The starting design is an antibody Fv modelled against a set of strands and adjoining loops on MAH_0816, a putative lipoprotein of Mycobacterium avium subsp. hominissuis. All structures and binding effects described here are computed, and none is an experimental finding.

Target sequence: CSSRSASAVSSTATVTVDGKDSTMHIVKCTQLEWYRMINIGSDFAGAKIVIDQRAHPVTAESVRIQNLNGFTGMYSRGGDGNADLRLSGDKFTITGTAHGYKADKPGDAATATFKIVTAC

Starting design: VH: QITLKESGPTLVKPTQTLTLTCTVSGFSLTDYSVNWIRQPPGKALEWLGVIWSDDDDFYNAAFMSRLTITKDNSKNQVVLTMNNMDPVDTATYYCARPAKGGSGEFFAYWGQGTLVTVSS VL: DIQMTQSPSSLSASVGDRVTITCKASQDIGKYLAWYQQKPGKAPKLLIYDASNRHTGVPDRFSGSGYGTDFTFTISSLQPEDIATYFCQQYRRFTSTFGQGTKLEIK

The predicted pose of the binder on its target:
Amino acid sequence: CSSRSASAVSSTATVTVDGKDSTMHIVKCTQLEWYRMINIGSDFAGAKIVIDQRAHPVTAESVRIQNLNGFTGMYSRGGDGNADLRLSGDKFTITGTAHGYKADKPGDAATATFKIVTAC
Amino acid sequence: QITLKESGPTLVKPTQTLTLTCTVSGFSLTDYSVNWIRQPPGKALEWLGVIWSDDDDFYNAAFMSRLTITKDNSKNQVVLTMNNMDPVDTATYYCARPAKGGSGEFFAYWGQGTLVTVSS
Amino acid sequence: DIQMTQSPSSLSASVGDRVTITCKASQDIGKYLAWYQQKPGKAPKLLIYDASNRHTGVPDRFSGSGYGTDFTFTISSLQPEDIATYFCQQYRRFTSTFGQGTKLEIK
């Protein structure tokens, strides 16, 4: 029995980084054991979310942001930053802060706020 | 017979980029994930990241800024690239496959390991 | 990250002895714990998965138990070939973490 599977693709997600919105039209949702994984956009510019569905409450395990509003960075549960996950029907809303770098100063540490609205 | 073998051993200088190739046999990279794990001398193993059968990848947050895992399914090769090496990165590097298909949780098959030394 | 703490850090025992090693997780990991044997210069060898299941080909003198945060690995009758470092791994969280190991020696 495979522990990783793909699910239906949503047509739209919104990712806001430091107040600047990006609308993405590619959303891939997969399941690995108790983790729901949501890939938004592309390897070049996008976001990746891992949700721990066995946690109480259901919790964002990680949020990776790639090249959105010039920011690349990550939040991991238990690390620097934060993430709050809200579920409403089939909609995921994840808000928080991540640590990484800005494209114009890649050697300097940076922090960004994020808000991700997506659905599987 | 399932085998994994890391390239090397490798000597790199601080700030240089490490590239390691894991060559696999006896299974398809389209069916199983491959993980990279390292062991600094006398210390615990550290999980670095994974590439899954569908080409999705994920990294330990501590290494995300400088770590990339890629693969070529037709060549049976998985490649680890790690930028900006430092003497603390001196370790034996292993590629490993999980016991179950599509899962990266615990590892039944390991390469022999390859020593990477980072020194001037 | 979930911290895995093993005890003891080293252990010396005689052939035929019962050996017990513990692993404590900083958070509840359910059953998602594996035990490995590693001999010098070699890759780890999987012994136990899901806290208590022996991997194929592993002698029945090796066993594991536990759930949640406290886990025990036992060698019921130590053999000379069991000289190695033993360590646990949690895989409840996405980033897997490993214990620092217990070095086992024969008196």

Numbering runs sequentially along each chain and follows no antibody scheme. Binder residues are marked VH or VL, and unmarked residues belong to the target.

In CDR-H2, VH W52 lies against R4, L32 and M37, and VH F58 against V50 and S62. Between them, VH D54, VH D56 and VH D57 form salt bridges to a basic patch of R4, K28, K48 and R64. The framework residues VH A61 and VH M64 reach M74, while CDR-H3 places VH E105 near the like-charged E33.

VL Y32 meets W34 and R54. In CDR-L3, VL R92 pairs with D52 and VL R93 with E61, and VL F94 rests on L32, Y35 and M37. This design is the first incumbent, the best so far, against which a new variant is judged.

## Variant 1: VH W52F + D54N

VH W52F + D54N ranks level with the incumbent and is not kept. The smaller ring still covers L32 and M37 but no longer reaches R4. Asparagine gives up the aspartate's salt bridges to R4 and K28 and hydrogen-bonds to T30. The edits could each be neutral, or they could cancel.

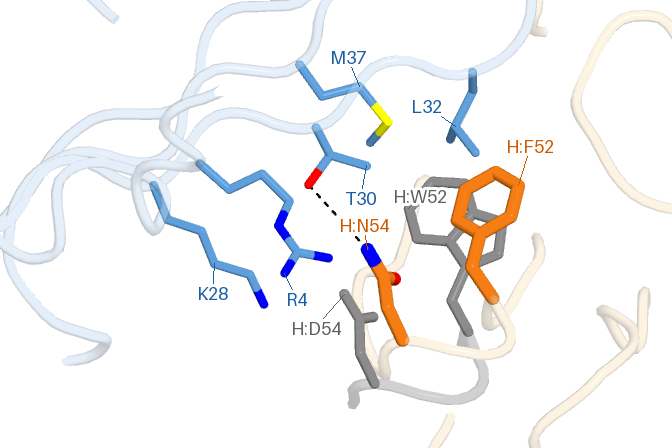
VH W52F + D54N beside R4, K28, T30, L32 and M37, with old side chains gray, new ones orange and target residues blue. In every panel, a dashed line is a polar contact in that particular model; the discussion ignores those that don't recur across predictions.

## Variant 2: VH F58L + G101H

VH F58L + G101H comes out far behind in the prediction. The ring over V50 and S62 becomes a smaller aliphatic group, and a CDR-H3 glycine that grazed S2 and S3 gains a bulky side chain. No reliable pose emerges, so contacts cannot show which edit is responsible.

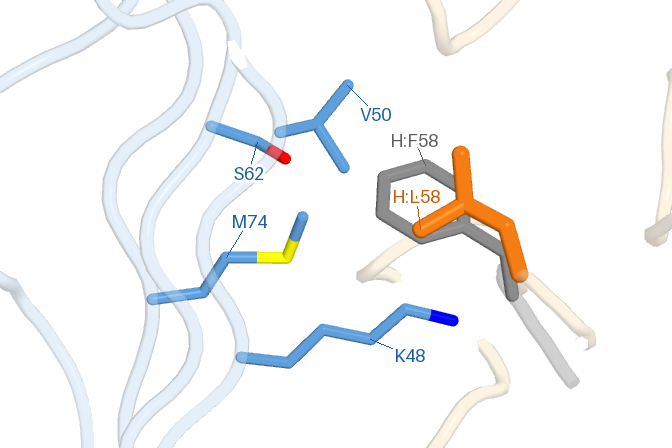
VH F58L with K48, V50, S62 and M74.

## Variant 3: VH W52F

Alone, VH W52F ranks better and becomes the incumbent. Phenylalanine keeps the tryptophan's contacts with R4, L32 and M37, so the smaller ring appears sufficient. CDR-H1 also gains hydrogen bonds, from VH D31 and VH Y32 to the backbone of S2 and C1 respectively. By comparison, VH D54N seems to cancel this benefit in variant 1, perhaps through its lost salt bridges.

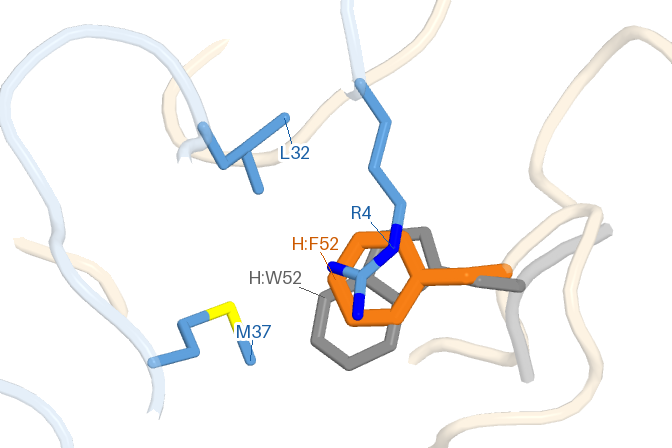
VH W52F against R4, L32 and M37.

## Variant 4: VH S103M

VH S103M is predicted to be harmless but no help, and the incumbent stays. Serine only brushes L32 and E33, whereas methionine makes a backbone hydrogen bond with E33. Neighboring glycines gain backbone bonds too, but the CDR-H1 contacts disappear, which may even out the exchange.

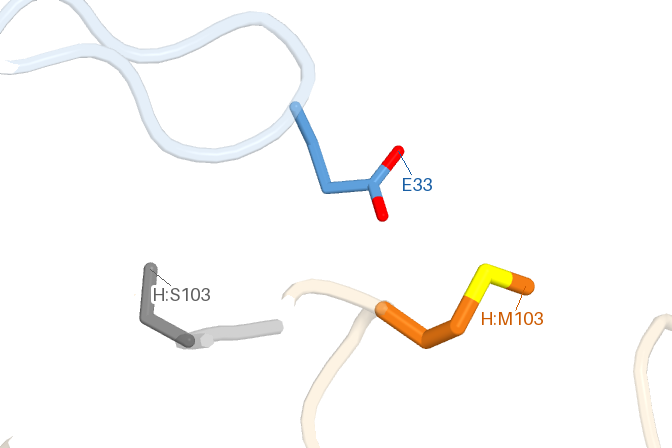
VH S103M near E33, with the old binder laid onto the new pose.

## Variant 5: VH Y32F + VL R92Y

The pair VH Y32F + VL R92Y is computed to be strongly unfavorable. The VH edit strips the hydroxyl from a tyrosine that bonded to the C1 backbone. The VL edit removes an arginine that lay along W34 and paired with D52. Losing that charge pair is a plausible cause, but the new pose is uncertain and neither edit is tested alone.

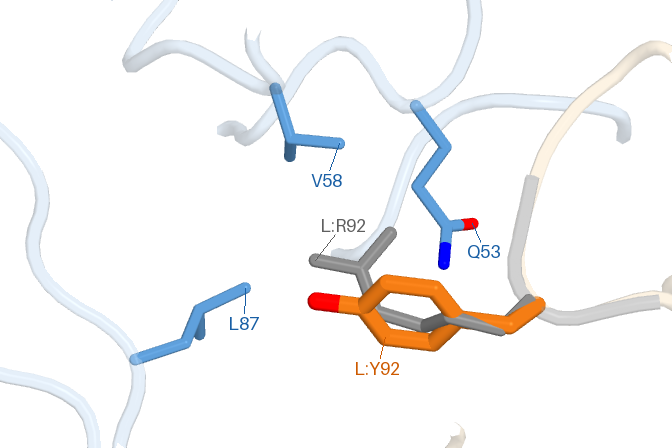
VL R92Y with Q53, V58 and L87, the old binder superposed on the new pose.

## Variant 6: VH D57S + F58V

With VH D57S + F58V, the design ranks far worse. Serine cannot reproduce the aspartate's salt bridge to K48, and valine offers V50 and S62 much less surface than phenylalanine. The model cannot place this variant with confidence, so the explanation rests on the old contacts alone.

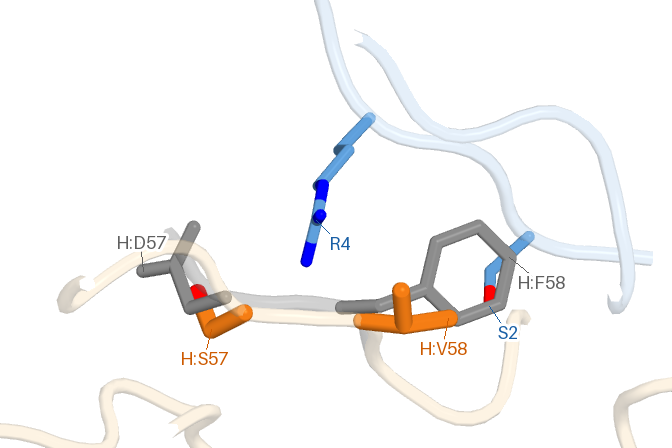
VH D57S + F58V with S2 and R4, the old binder overlaid on the new pose.

## Variant 7: VH F52D + G101Y

VH F52D + G101Y is predicted to be very harmful. Where the ring covered R4, L32 and M37, aspartate scarcely reaches M37, and a carboxylate probably suits this largely nonpolar spot poorly. The tyrosine loses the glycine's backbone bond to S3 and finds no steady partner. The CDR-H1 contacts also go, and either edit may contribute.

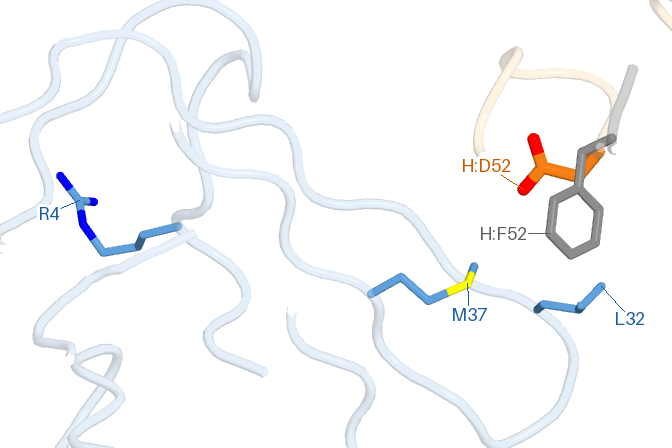
VH F52D with R4, L32 and M37.

## Variant 8: VH D56N + VL F94L

VH D56N + VL F94L comes out ahead in the prediction, and both edits pass into the incumbent. The aspartate had salt bridges to R4 and K48 and a hydrogen bond to N39; asparagine lies against M37 and hydrogen-bonds to K48. Leucine retains the packing and backbone bond at Y35 but drops the ring's contacts with L32, M37, V50 and E61.

CDR-H1 lets go as well, so the contacts do not readily explain the gain. A neutral amide may cost less to bury beside M37, though the two edits cannot be separated here.

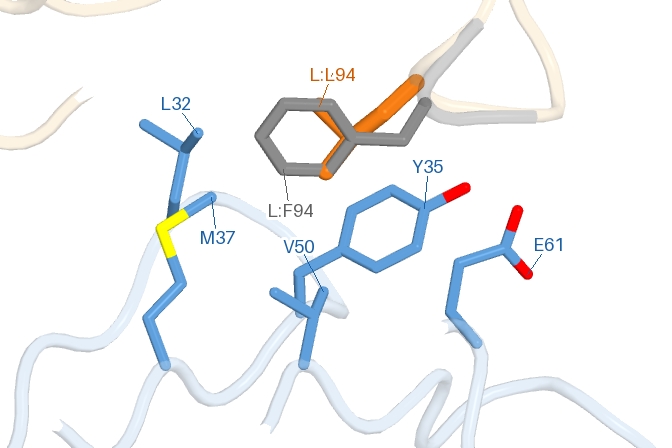
VL F94L among L32, Y35, M37, V50 and E61.

## Variant 9: VH G102D + E105D

The CDR-H3 pair VH G102D + E105D ranks worse. VH D102 gains a salt bridge to R4, where glycine only skimmed L32. VH E105 has no steady contact in the incumbent, but the shorter aspartate sits close to E33. Repulsion there may outweigh the new charge pair.

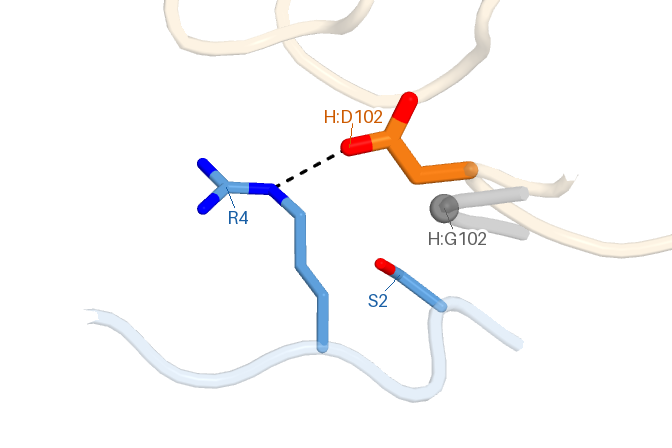
VH G102D with S2 and R4.

## Variant 10: VH D54Q + VL R93T

VH D54Q + VL R93T is computed to be neutral and is not adopted. Glutamine loses the hydrogen bond to T30. Threonine still touches R77 but gives up both the arginine's attraction to E61 and its repulsion from R77, changes that may offset each other. The pose also shifts, which makes a local explanation tentative.

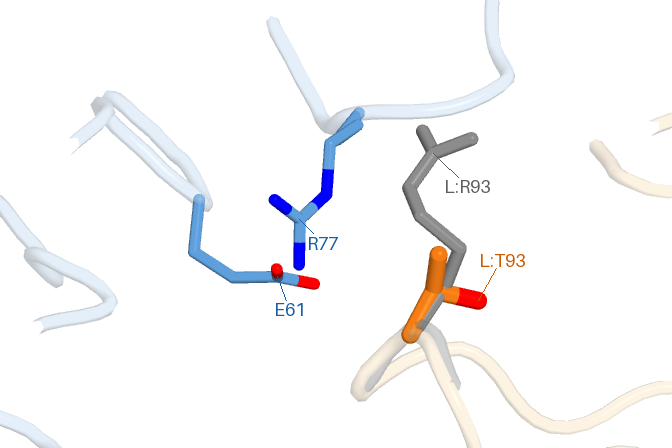
VL R93T near E61 and R77, with the old binder laid onto the new pose.

## Variant 11: VH F52I + N56Q

VH F52I + N56Q comes out behind in the prediction. Isoleucine holds L32 but not M37, and the longer amide leaves M37 and K48 for T30. Both positions thus withdraw from the same methionine, a possible reason for the decline despite a new salt bridge between VH D55 and K28.

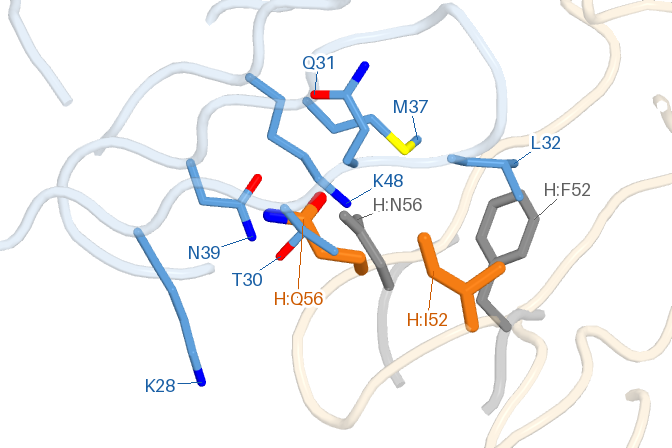
VH F52I + N56Q with T30, L32, M37, K48 and their neighbors.

## Variant 12: VH G102D + E105G

VH G102D + E105G ranks slightly better and becomes the incumbent. This time VH D102 only grazes S2 and L32, and VH position 105 has no steady contact before or after, so no new bond explains the small gain. The sequence differs from variant 9 only in having glycine for aspartate at VH 105, which suggests that avoiding an acid near E33, or loosening the loop, is useful.

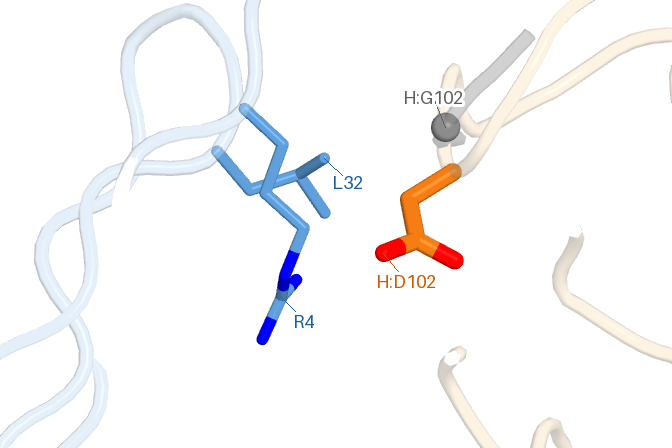
VH G102D with R4 and L32.

## Variant 13: VH D54N

VH D54N leaves the ranking essentially unchanged, and the incumbent stands. The aspartate by now has only glancing contact with K28 and T30, and asparagine likewise just brushes T30. Unlike in variant 1, this side chain has no salt bridge to lose, which may be why its charge is dispensable.

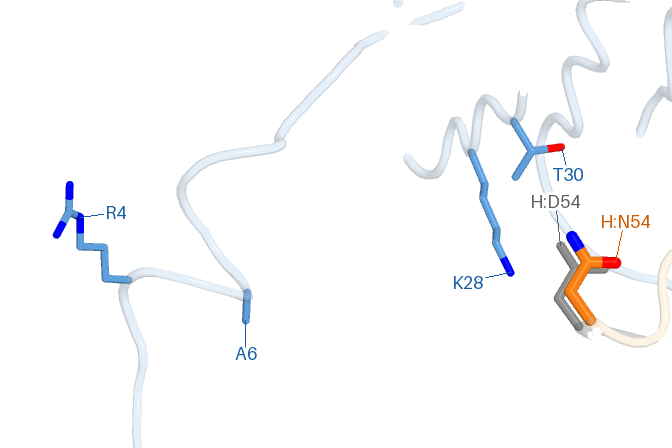
VH D54N near R4, A6, K28 and T30.

## Variant 14: VH F58Q

The single edit VH F58Q is computed to be unfavorable. Phenylalanine rests on V50, whereas the polar, flexible glutamine makes only marginal contact with M37, V50, S62 and R64. The neighboring VH N56 and VH D57 also lose hydrogen bonds to K48. The ring may both cover V50 and steady the loop, a reading consistent with variants 2 and 6.

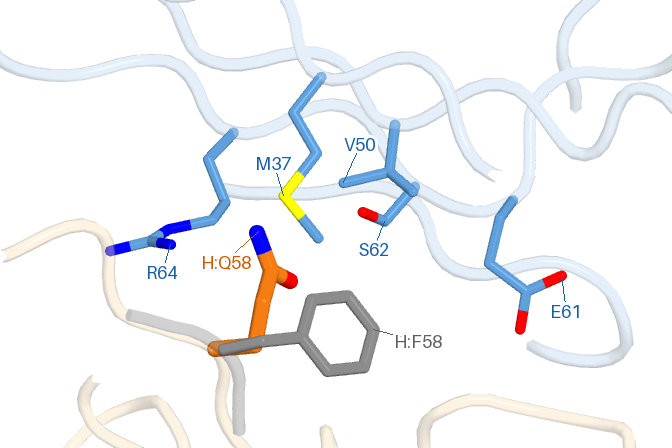
VH F58Q among M37, V50, E61, S62 and R64.

## Variant 15: VH D54N + S103G

VH D54N + S103G comes out even in the prediction and is not carried forward. Before and after, VH 54 only skirts K28 and T30, and VH 103 stays at the margin near E33. Neither side chain appears to bear much of the interface.

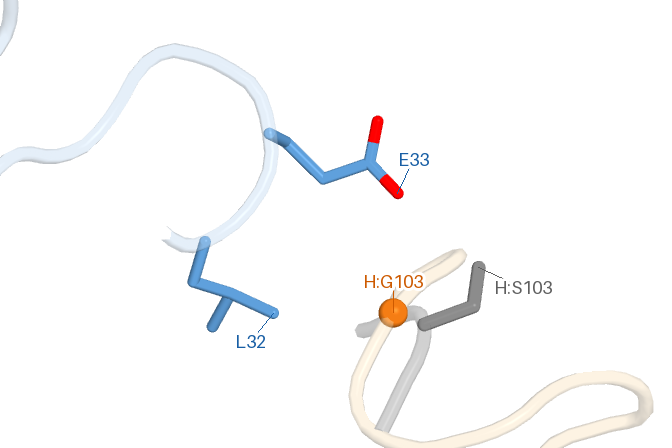
VH S103G beside L32 and E33.

## Variant 16: VH N56D + D102R

VH N56D + D102R is predicted to be harmless, without displacing the incumbent. The restored aspartate regains its salt bridges to R4 and K48 and its bond to N39, while both it and VH F52 leave M37. Arginine, replacing a nearly idle aspartate, lies against C1 and makes a backbone bond with S2. The added polar contacts may just balance the lost packing.

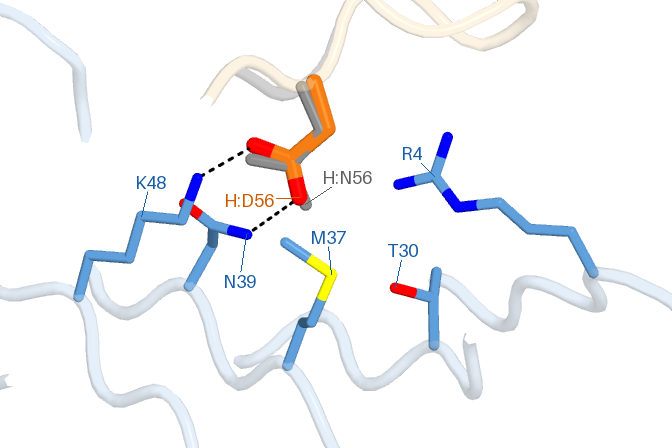
VH N56D with R4, T30, M37, N39 and K48.

## The resulting design

The best design overall is variant 12, which carries VH W52F + D56N + G102D + E105G and VL F94L. It ranks far better than the start, and its interface is predicted with confidence.

Final design: VH: QITLKESGPTLVKPTQTLTLTCTVSGFSLTDYSVNWIRQPPGKALEWLGVIFSDDNDFYNAAFMSRLTITKDNSKNQVVLTMNNMDPVDTATYYCARPAKGDSGGFFAYWGQGTLVTVSS VL: DIQMTQSPSSLSASVGDRVTITCKASQDIGKYLAWYQQKPGKAPKLLIYDASNRHTGVPDRFSGSGYGTDFTFTISSLQPEDIATYFCQQYRRLTSTFGQGTKLEIK

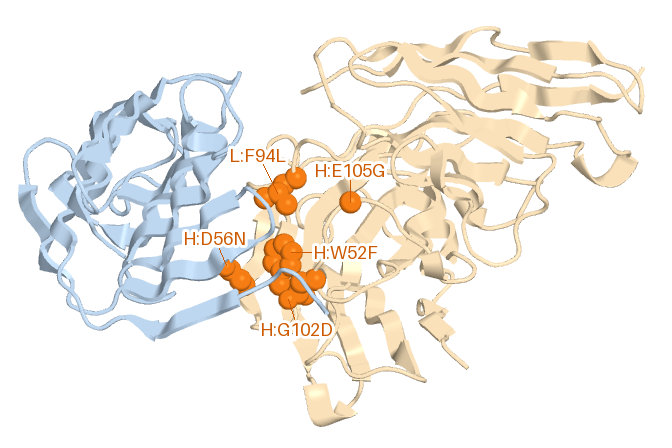
The whole final complex, with the target pale blue, the binder pale orange and side chains that differ from the start as orange spheres.

The predictions favor an interface carried mainly by CDR-H2 and CDR-L3, with support from VL Y32 and VH M64. Phenylalanine is the preferred residue tried both at VH 52, over L32 and M37, and at VH 58, over V50. Between them, an acid at VH 57 and a short amide at VH 56 engage K48, although aspartate at VH 56 is also compatible.

In CDR-L3, the favored design keeps arginine at VL 92, against W34 and D52, and a hydrophobic residue at VL 94 on Y35. Leucine serves there, though its benefit is seen only together with VH D56N. VH 103 and VL 93 tolerate the replacements tried, as does VH 54 once its salt bridges are gone.

The predictions disfavor giving up either CDR-H2 ring, with the most direct evidence at VH 58. Paired edits also caution against bulk at VH 101, aspartate at VH 105 near E33, and removing the charge at VH 57 or VL 92. Extra salt bridges to the basic patch do not reliably improve predicted binding, so they are a poor reason to sacrifice packing on L32, M37 and V50.